Designing a nanobody against a Corynebacterium DUF2283 protein

The target is a DUF2283 domain-containing protein from Corynebacterium, with this sequence: MNFEYDPEADAAYLTLTQSGVLPEQQISAITTEGMEGEIEIDVDENGKVIGIEFVNASLILPSDFLKKSNRIS

The starting nanobody, numbered sequentially and not by an antibody scheme, is: EVQLVESGGGLVQPGRSLTLSCAASGFKSGFRLTGWYRQAPGKQRELVAAIAGDDTNYADSVKGRFTISRDNAKNSIYLQMNSLRPEDTALYYCAIGRFGRTLSTNEESYPYWGQGTQVTVSS

Predicted complex (target, then binder):
Amino acid sequence: MNFEYDPEADAAYLTLTQSGVLPEQQISAITTEGMEGEIEIDVDENGKVIGIEFVNASLILPSDFLKKSNRIS
Amino acid sequence: EVQLVESGGGLVQPGRSLTLSCAASGFKSGFRLTGWYRQAPGKQRELVAAIAGDDTNYADSVKGRFTISRDNAKNSIYLQMNSLRPEDTALYYCAIGRFGRTLSTNEESYPYWGQGTQVTVSS
């Protein structure tokens, strides 16, 4: 399981599979009032969640969690 | 299986136009950050253009001359290159990012790459 944070883009991605597959479906715009970003969930052709994107990651994830993440340089 | 196949490269004279195409298979490219990179001999690979959702980004050297676009029905990504210059000579790569909606210019955010198509601009 790999969690990567791109601080320049302020986006993070949790990869749930090592198979290198990319999504056929997506649940997007997951947000609520007061949340200054969104979550997107990537789903493969078999209905399995394969990744999760955090948009405006510094505004929606705890800062101590982001400090421990792998930073994309 | 994820595959990216670039096409449309060639030898052209300065001031002419080319359209590069990237045919994607094994996924829906409209859900992904997509970029065109290029590498001239002896130089580092550089981002030319990127698209994510409705947002685009261009290298300063190509702004106003190049346009990135998508055709989701054909699962294809394009780079329209106008007013070509000799310094645009490079191997051009289509790349797919790990993000869906977020633009990134960081090459490490693009884990999937095609084989490249050569563009040569010469008299």

All structures and binding effects here are computed estimates that only experiments could confirm.

If you make K28S and R98M in this binder, predicted binding goes up. In CDR3, R98 forms a salt bridge with target E4 and rests on target Y13, whereas M98 lies against both and also reaches target I72. In CDR1, S28 gives up the lysine's backbone hydrogen bond to target P23 and its contact with target E24. Binder Y112 also loses its bond to target G20. Methionine's nonpolar contact may outweigh these losses, though neither replacement is tested alone. This design becomes the baseline.

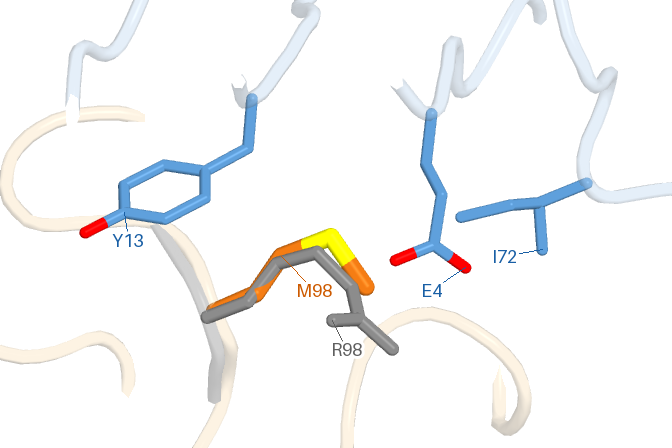
R98M beside target E4, Y13 and I72, with the old side chain gray, the new one orange and target residues blue. In every panel, a dashed line is a polar contact in that particular model; a bond that most other predictions lack is treated as absent in the text.

For S28K, M98R and S109D, the prediction is strongly unfavorable. No reliable binding arrangement emerges. This is simply the starting sequence plus S109D, which points to the aspartate. Binder S109 hydrogen-bonds to target D6, and a second carboxylate there would probably be repelled. As after any predicted loss, the baseline stays.

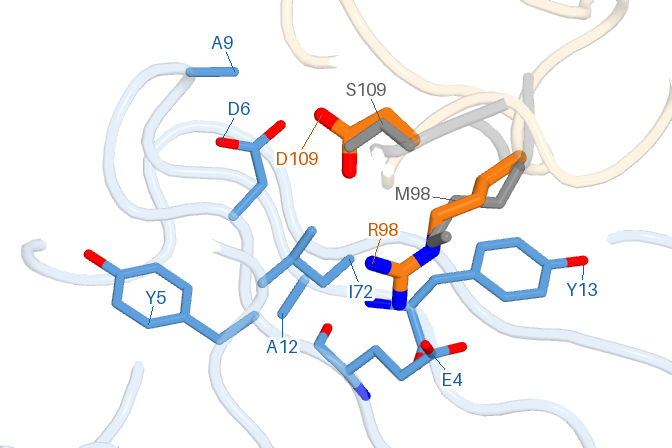
M98R and S109D laid onto the earlier pose, near target E4, D6, Y13 and I72.

The R101N, N106V and S109N variant is predicted to fall far short of the baseline. Its position on the target is uncertain. In the baseline, binder R101 pairs with target E38 and E40, N106 bonds to the backbone of target I72, and S109 bonds to target D6. Asparagine lacks arginine's charge and reach, and valine's side chain cannot hydrogen-bond, so several losses may add up.

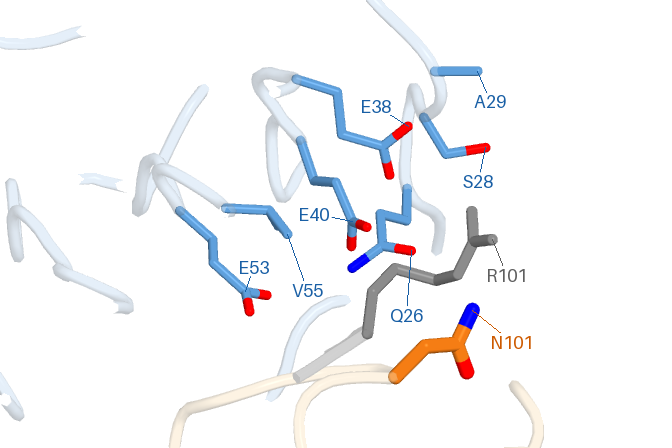
R101N with target E38, E40, E53 and V55.

In terms of predicted binding, S28K, F99A and E108V make the binder far inferior to the baseline. The variant cannot be placed with confidence. Binder F99 normally spreads its ring across target D6, A11, A12, Y13 and E53, a surface that alanine could not cover. That is a plausible cause, although the other replacements may contribute.

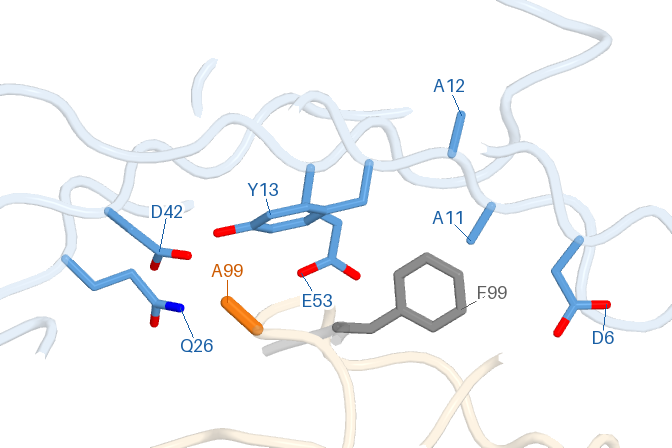
F99A laid onto the earlier pose, among target D6, A11, A12, Y13 and E53.

If you make F99Y and N106S, expected binding drops sharply. Both look conservative, yet no dependable complex results. Tyrosine's hydroxyl may fit poorly where the phenylalanine sits, and serine may be too short to keep the asparagine's bond to target I72.

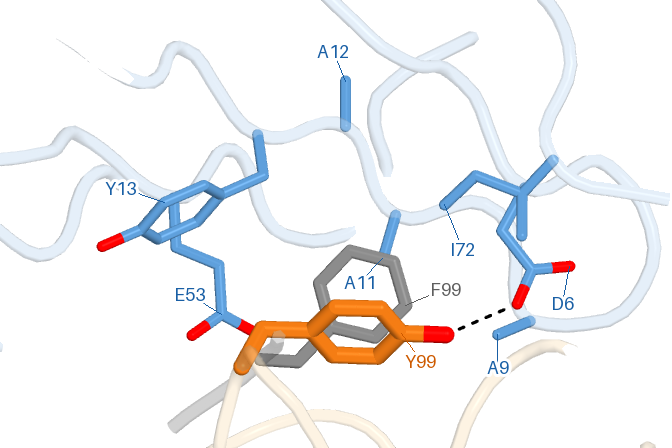
F99Y with target D6, A11, Y13 and E53.

S104E is computed to be strongly unfavorable. This single replacement is enough to leave the binding geometry unresolved. Binder S104, like S109, hydrogen-bonds to target D6. Glutamate puts a longer, negative side chain beside that acid, so repulsion and crowding are both likely.

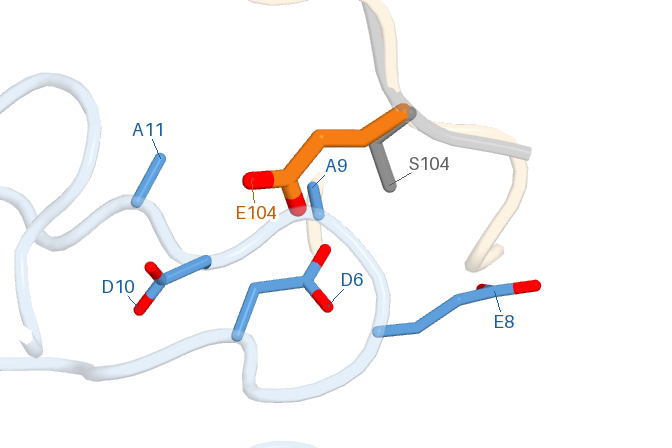
S104E laid onto the earlier pose, near target D6, E8 and D10.

The R32Y and T105I variant badly underperforms the baseline in predicted binding. It finds no convincing placement. Binder T105 only grazes target E8, while R32 leans on target P23 and forms a salt bridge with target D42. Losing that charge pair seems the likelier cause.

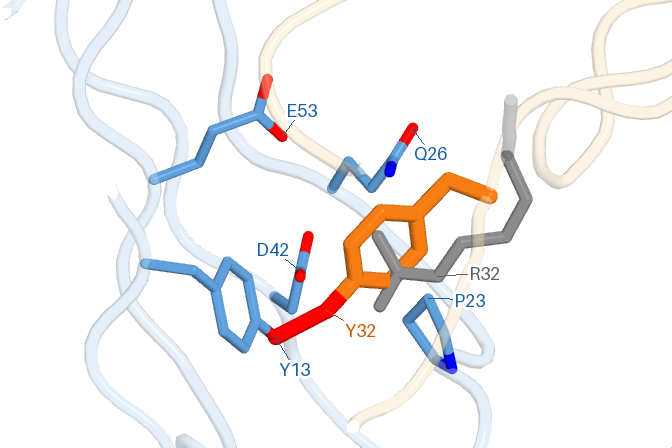
R32Y with target P23, Q26 and D42.

For modelled binding, S28K, T105Y and E108V leave the binder inferior to the baseline. K28 recovers its contacts with target P23 and E24, V108 touches target I72 as the glutamate did, and Y105 finds no lasting partner. Binder T102 and Y112 even gain contacts with target A9 and G20, respectively. The contacts do not explain this decline.

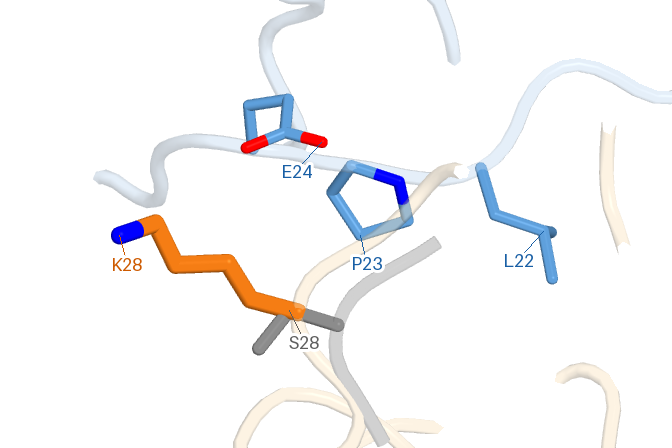
S28K with target L22, P23 and E24.

If you make R101K and S109R, predicted binding goes down. No trustworthy structure shows why. Lysine keeps the positive charge but lacks arginine's broad guanidinium group for bridging target E38 and E40. Arginine at binder position 109 complements target D6 in charge, but may be too large for the serine's place.

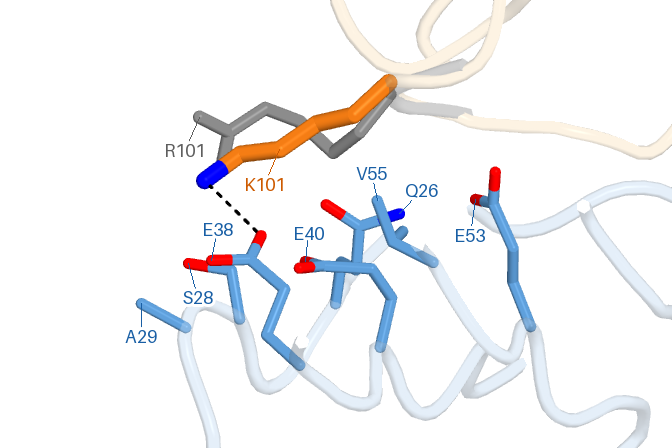
R101K with target E38, E40 and E53.

The forecast for R32G, G100Y and S104R is strongly unfavorable. The complex is left poorly defined. G32 cannot pair with target D42, Y100 adds bulk where the binder's backbone bonds to target E53, and R104 replaces a small partner of target D6 with a long one. Any of these could be responsible.

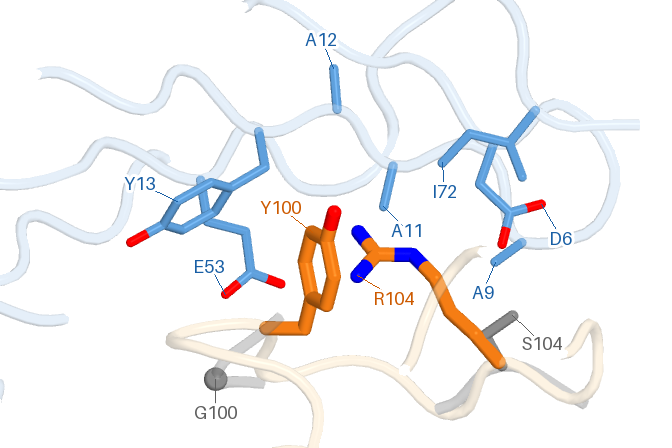
S104R and G100Y laid onto the earlier pose, near target D6, A11 and E53.

The R32Y, F99K and R101N variant is expected to trail the baseline by a wide margin. Its docking is again uncertain. It removes the arginines that pair with target D42, E38 and E40, and puts a charge in place of the ring covering target A11 and Y13, probably weakening several anchors at once.

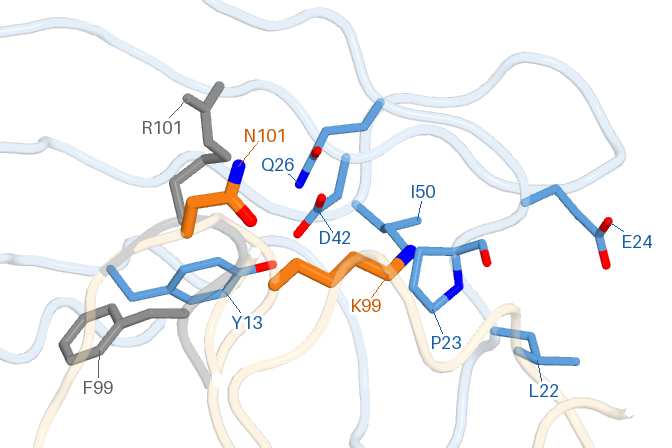
F99K and R101N laid onto the earlier pose, with target Y13, P23, Q26 and D42.

In computed binding, L103M and Y112L put the binder below the baseline. Both positions only brush the target, before and after. Elsewhere, however, binder R101 and T102 lose their backbone hydrogen bonds to target E53, and R101 no longer lies against target E40. Peripheral replacements may therefore shift the core of CDR3.

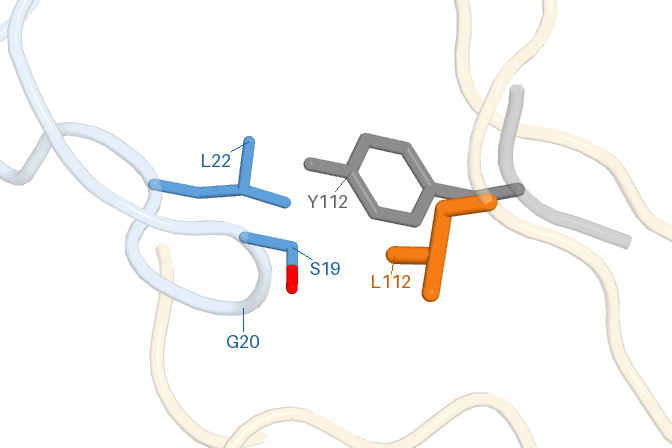
Y112L with target S19, G20 and L22.

If you make F99M, S104K and E108M, predicted binding falls steeply. No clear binding mode appears. Methionine is nonpolar but lacks phenylalanine's flat face, and lysine may be too long beside target D6. Their effects cannot be separated from that of M108, which replaces a residue touching target I72.

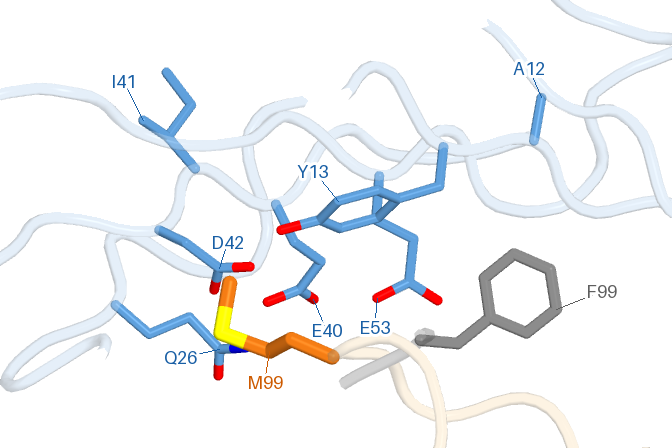
F99M laid onto the earlier pose, with target A12, Y13, D42 and E53.

For G53R, D54E and P111A, the prediction is favorable. None of the old residues holds a steady contact with the target, and neither does binder E54 or A111. R53, however, reaches from CDR2 to hydrogen-bond with target Q26 and S28. It also takes over the salt bridge to target E40 from binder R101, which keeps target E38. An extra positive charge on this acidic surface plausibly explains the gain, though it is not isolated. All three replacements enter the baseline.

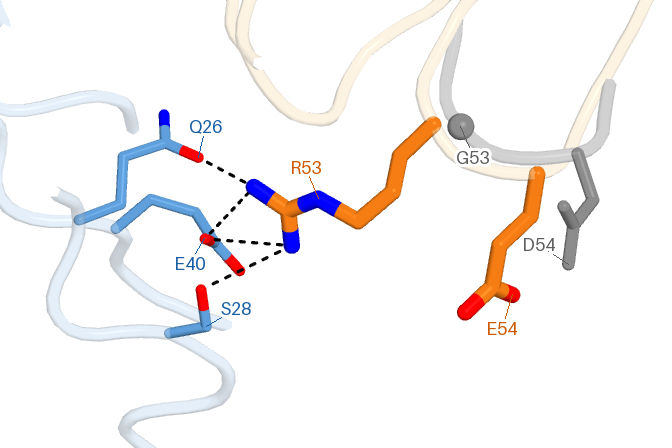
G53R and D54E with target Q26, S28 and E40.

The F27Y and R101N variant's modelled binding falls far below the new baseline. Y27 rests on target L22 just as the phenylalanine did. N101 keeps the backbone bond to target E53 but loses the salt bridge to target E38 and the contacts with target E40 and V55. Binder M98 also slips off target E4. This suggests that R101 still matters with R53 present.

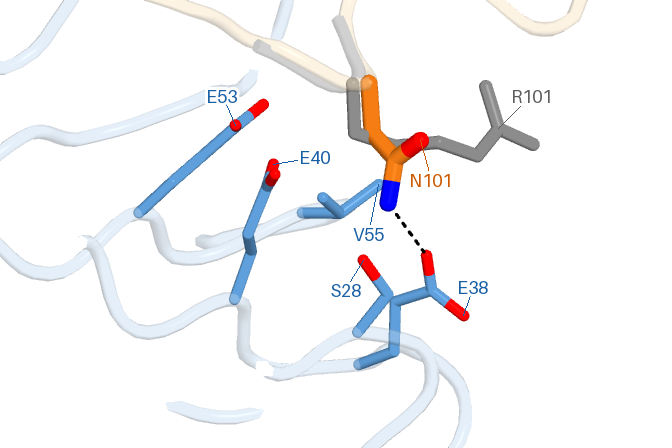
R101N with target S28, E38, E40, E53 and V55.

In terms of predicted binding, G26F makes the binder superior to the baseline. Glycine makes no lasting contact here, while phenylalanine lies against target V21 and L22, a nonpolar loop patch well suited to a ring. CDR1 adjusts around it: binder S28 bonds to the backbone of target P23, and S29 to the backbone and side chain of target E24. These gains apparently outweigh binder F27 leaving target L22 and R101 easing off target E40. G26F is carried forward.

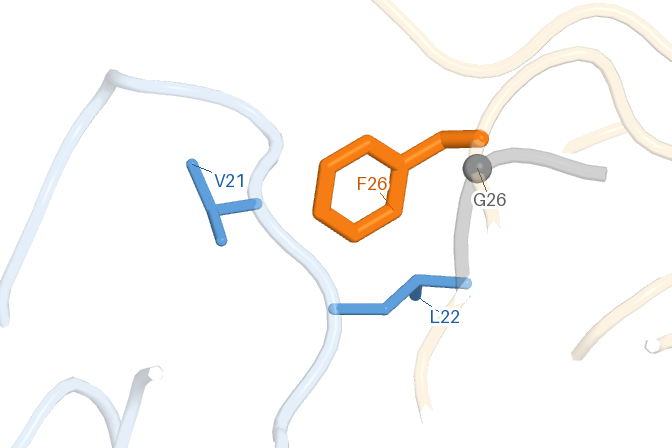
G26F with target V21 and L22.

If you make F26G, G30D and F99Y, expected binding goes far down. Removing F26 undoes its contact with target V21 and L22, and the new hydrogen bonds from binder S28 and S29 disappear. D30 loses the glycine's backbone bonds to target P23 and E24, perhaps because they depend on glycine's flexibility. Y99 stays on target A11, Y13 and E53 but leaves target D6 and A12. Both binder loops may share the cost.

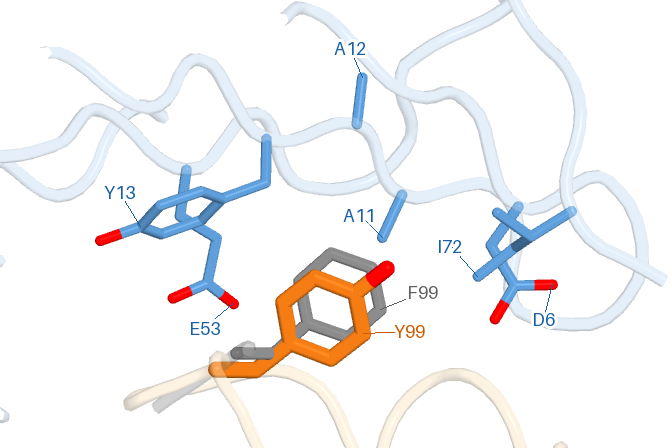
F99Y with target D6, A11, A12, Y13 and E53.

S29A, R32Q and M98R together are predicted to be strongly unfavorable. The binder sits differently on the target. A29 trades the serine's bonds to target E24 for contact with target Y13, and Q32 loses the salt bridge to target D42. R98 leaves the methionine's site and pairs with target D6 and E8. These new salt bridges seem a poor substitute for the previous arrangement.

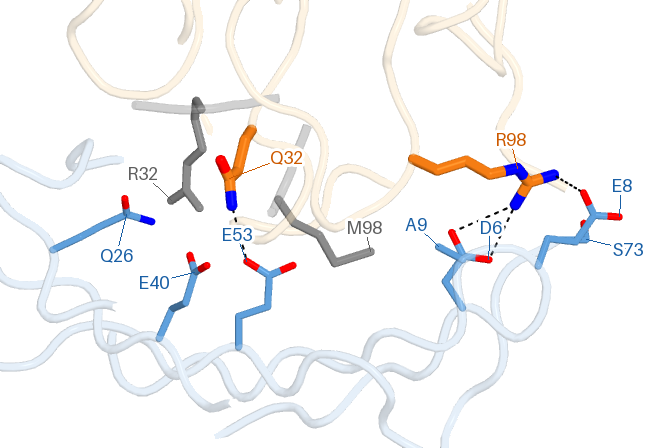
R32Q and M98R with target D6, E8 and E53.

The best design carries G26F, K28S, G53R, D54E, R98M and P111A. It is predicted to bind far better than the start, with moderate confidence in its modelled interface.

Its sequence is: EVQLVESGGGLVQPGRSLTLSCAASFFSSGFRLTGWYRQAPGKQRELVAAIAREDTNYADSVKGRFTISRDNAKNSIYLQMNSLRPEDTALYYCAIGMFGRTLSTNEESYAYWGQGTQVTVSS

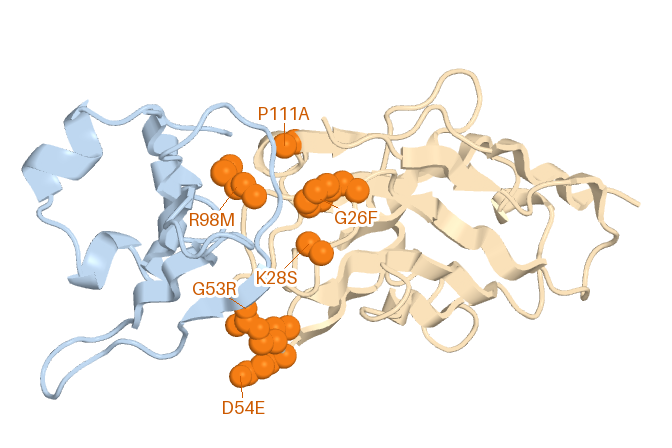
The whole final complex, with the target pale blue, the binder pale orange and side chains that differ from the start as orange spheres.

The predictions favor a binder that meets this acidic target with well-placed arginines: R32 for target D42, R53 for target E40 and R101 for target E38. Target D6 instead appears to prefer small hydrogen-bonding partners, binder S104 and S109. Every design that puts something larger at either position fares worse, whatever its charge.

The predictions also favor nonpolar cover, with F99 over target A11, A12 and Y13, M98 against target Y13 and I72, and F26 on target V21 and L22. Hydrogen bonds complete the interface, from the small binder residues S28, S29 and G30 to target P23 and E24, and from the backbone of binder residues 100 to 102 to target E53. The clearest thing to avoid is an acid beside target D6. Replacing binder F99, R32 or R101 also looks costly, even conservatively in the case of F99 and R101, though that evidence comes from combined replacements.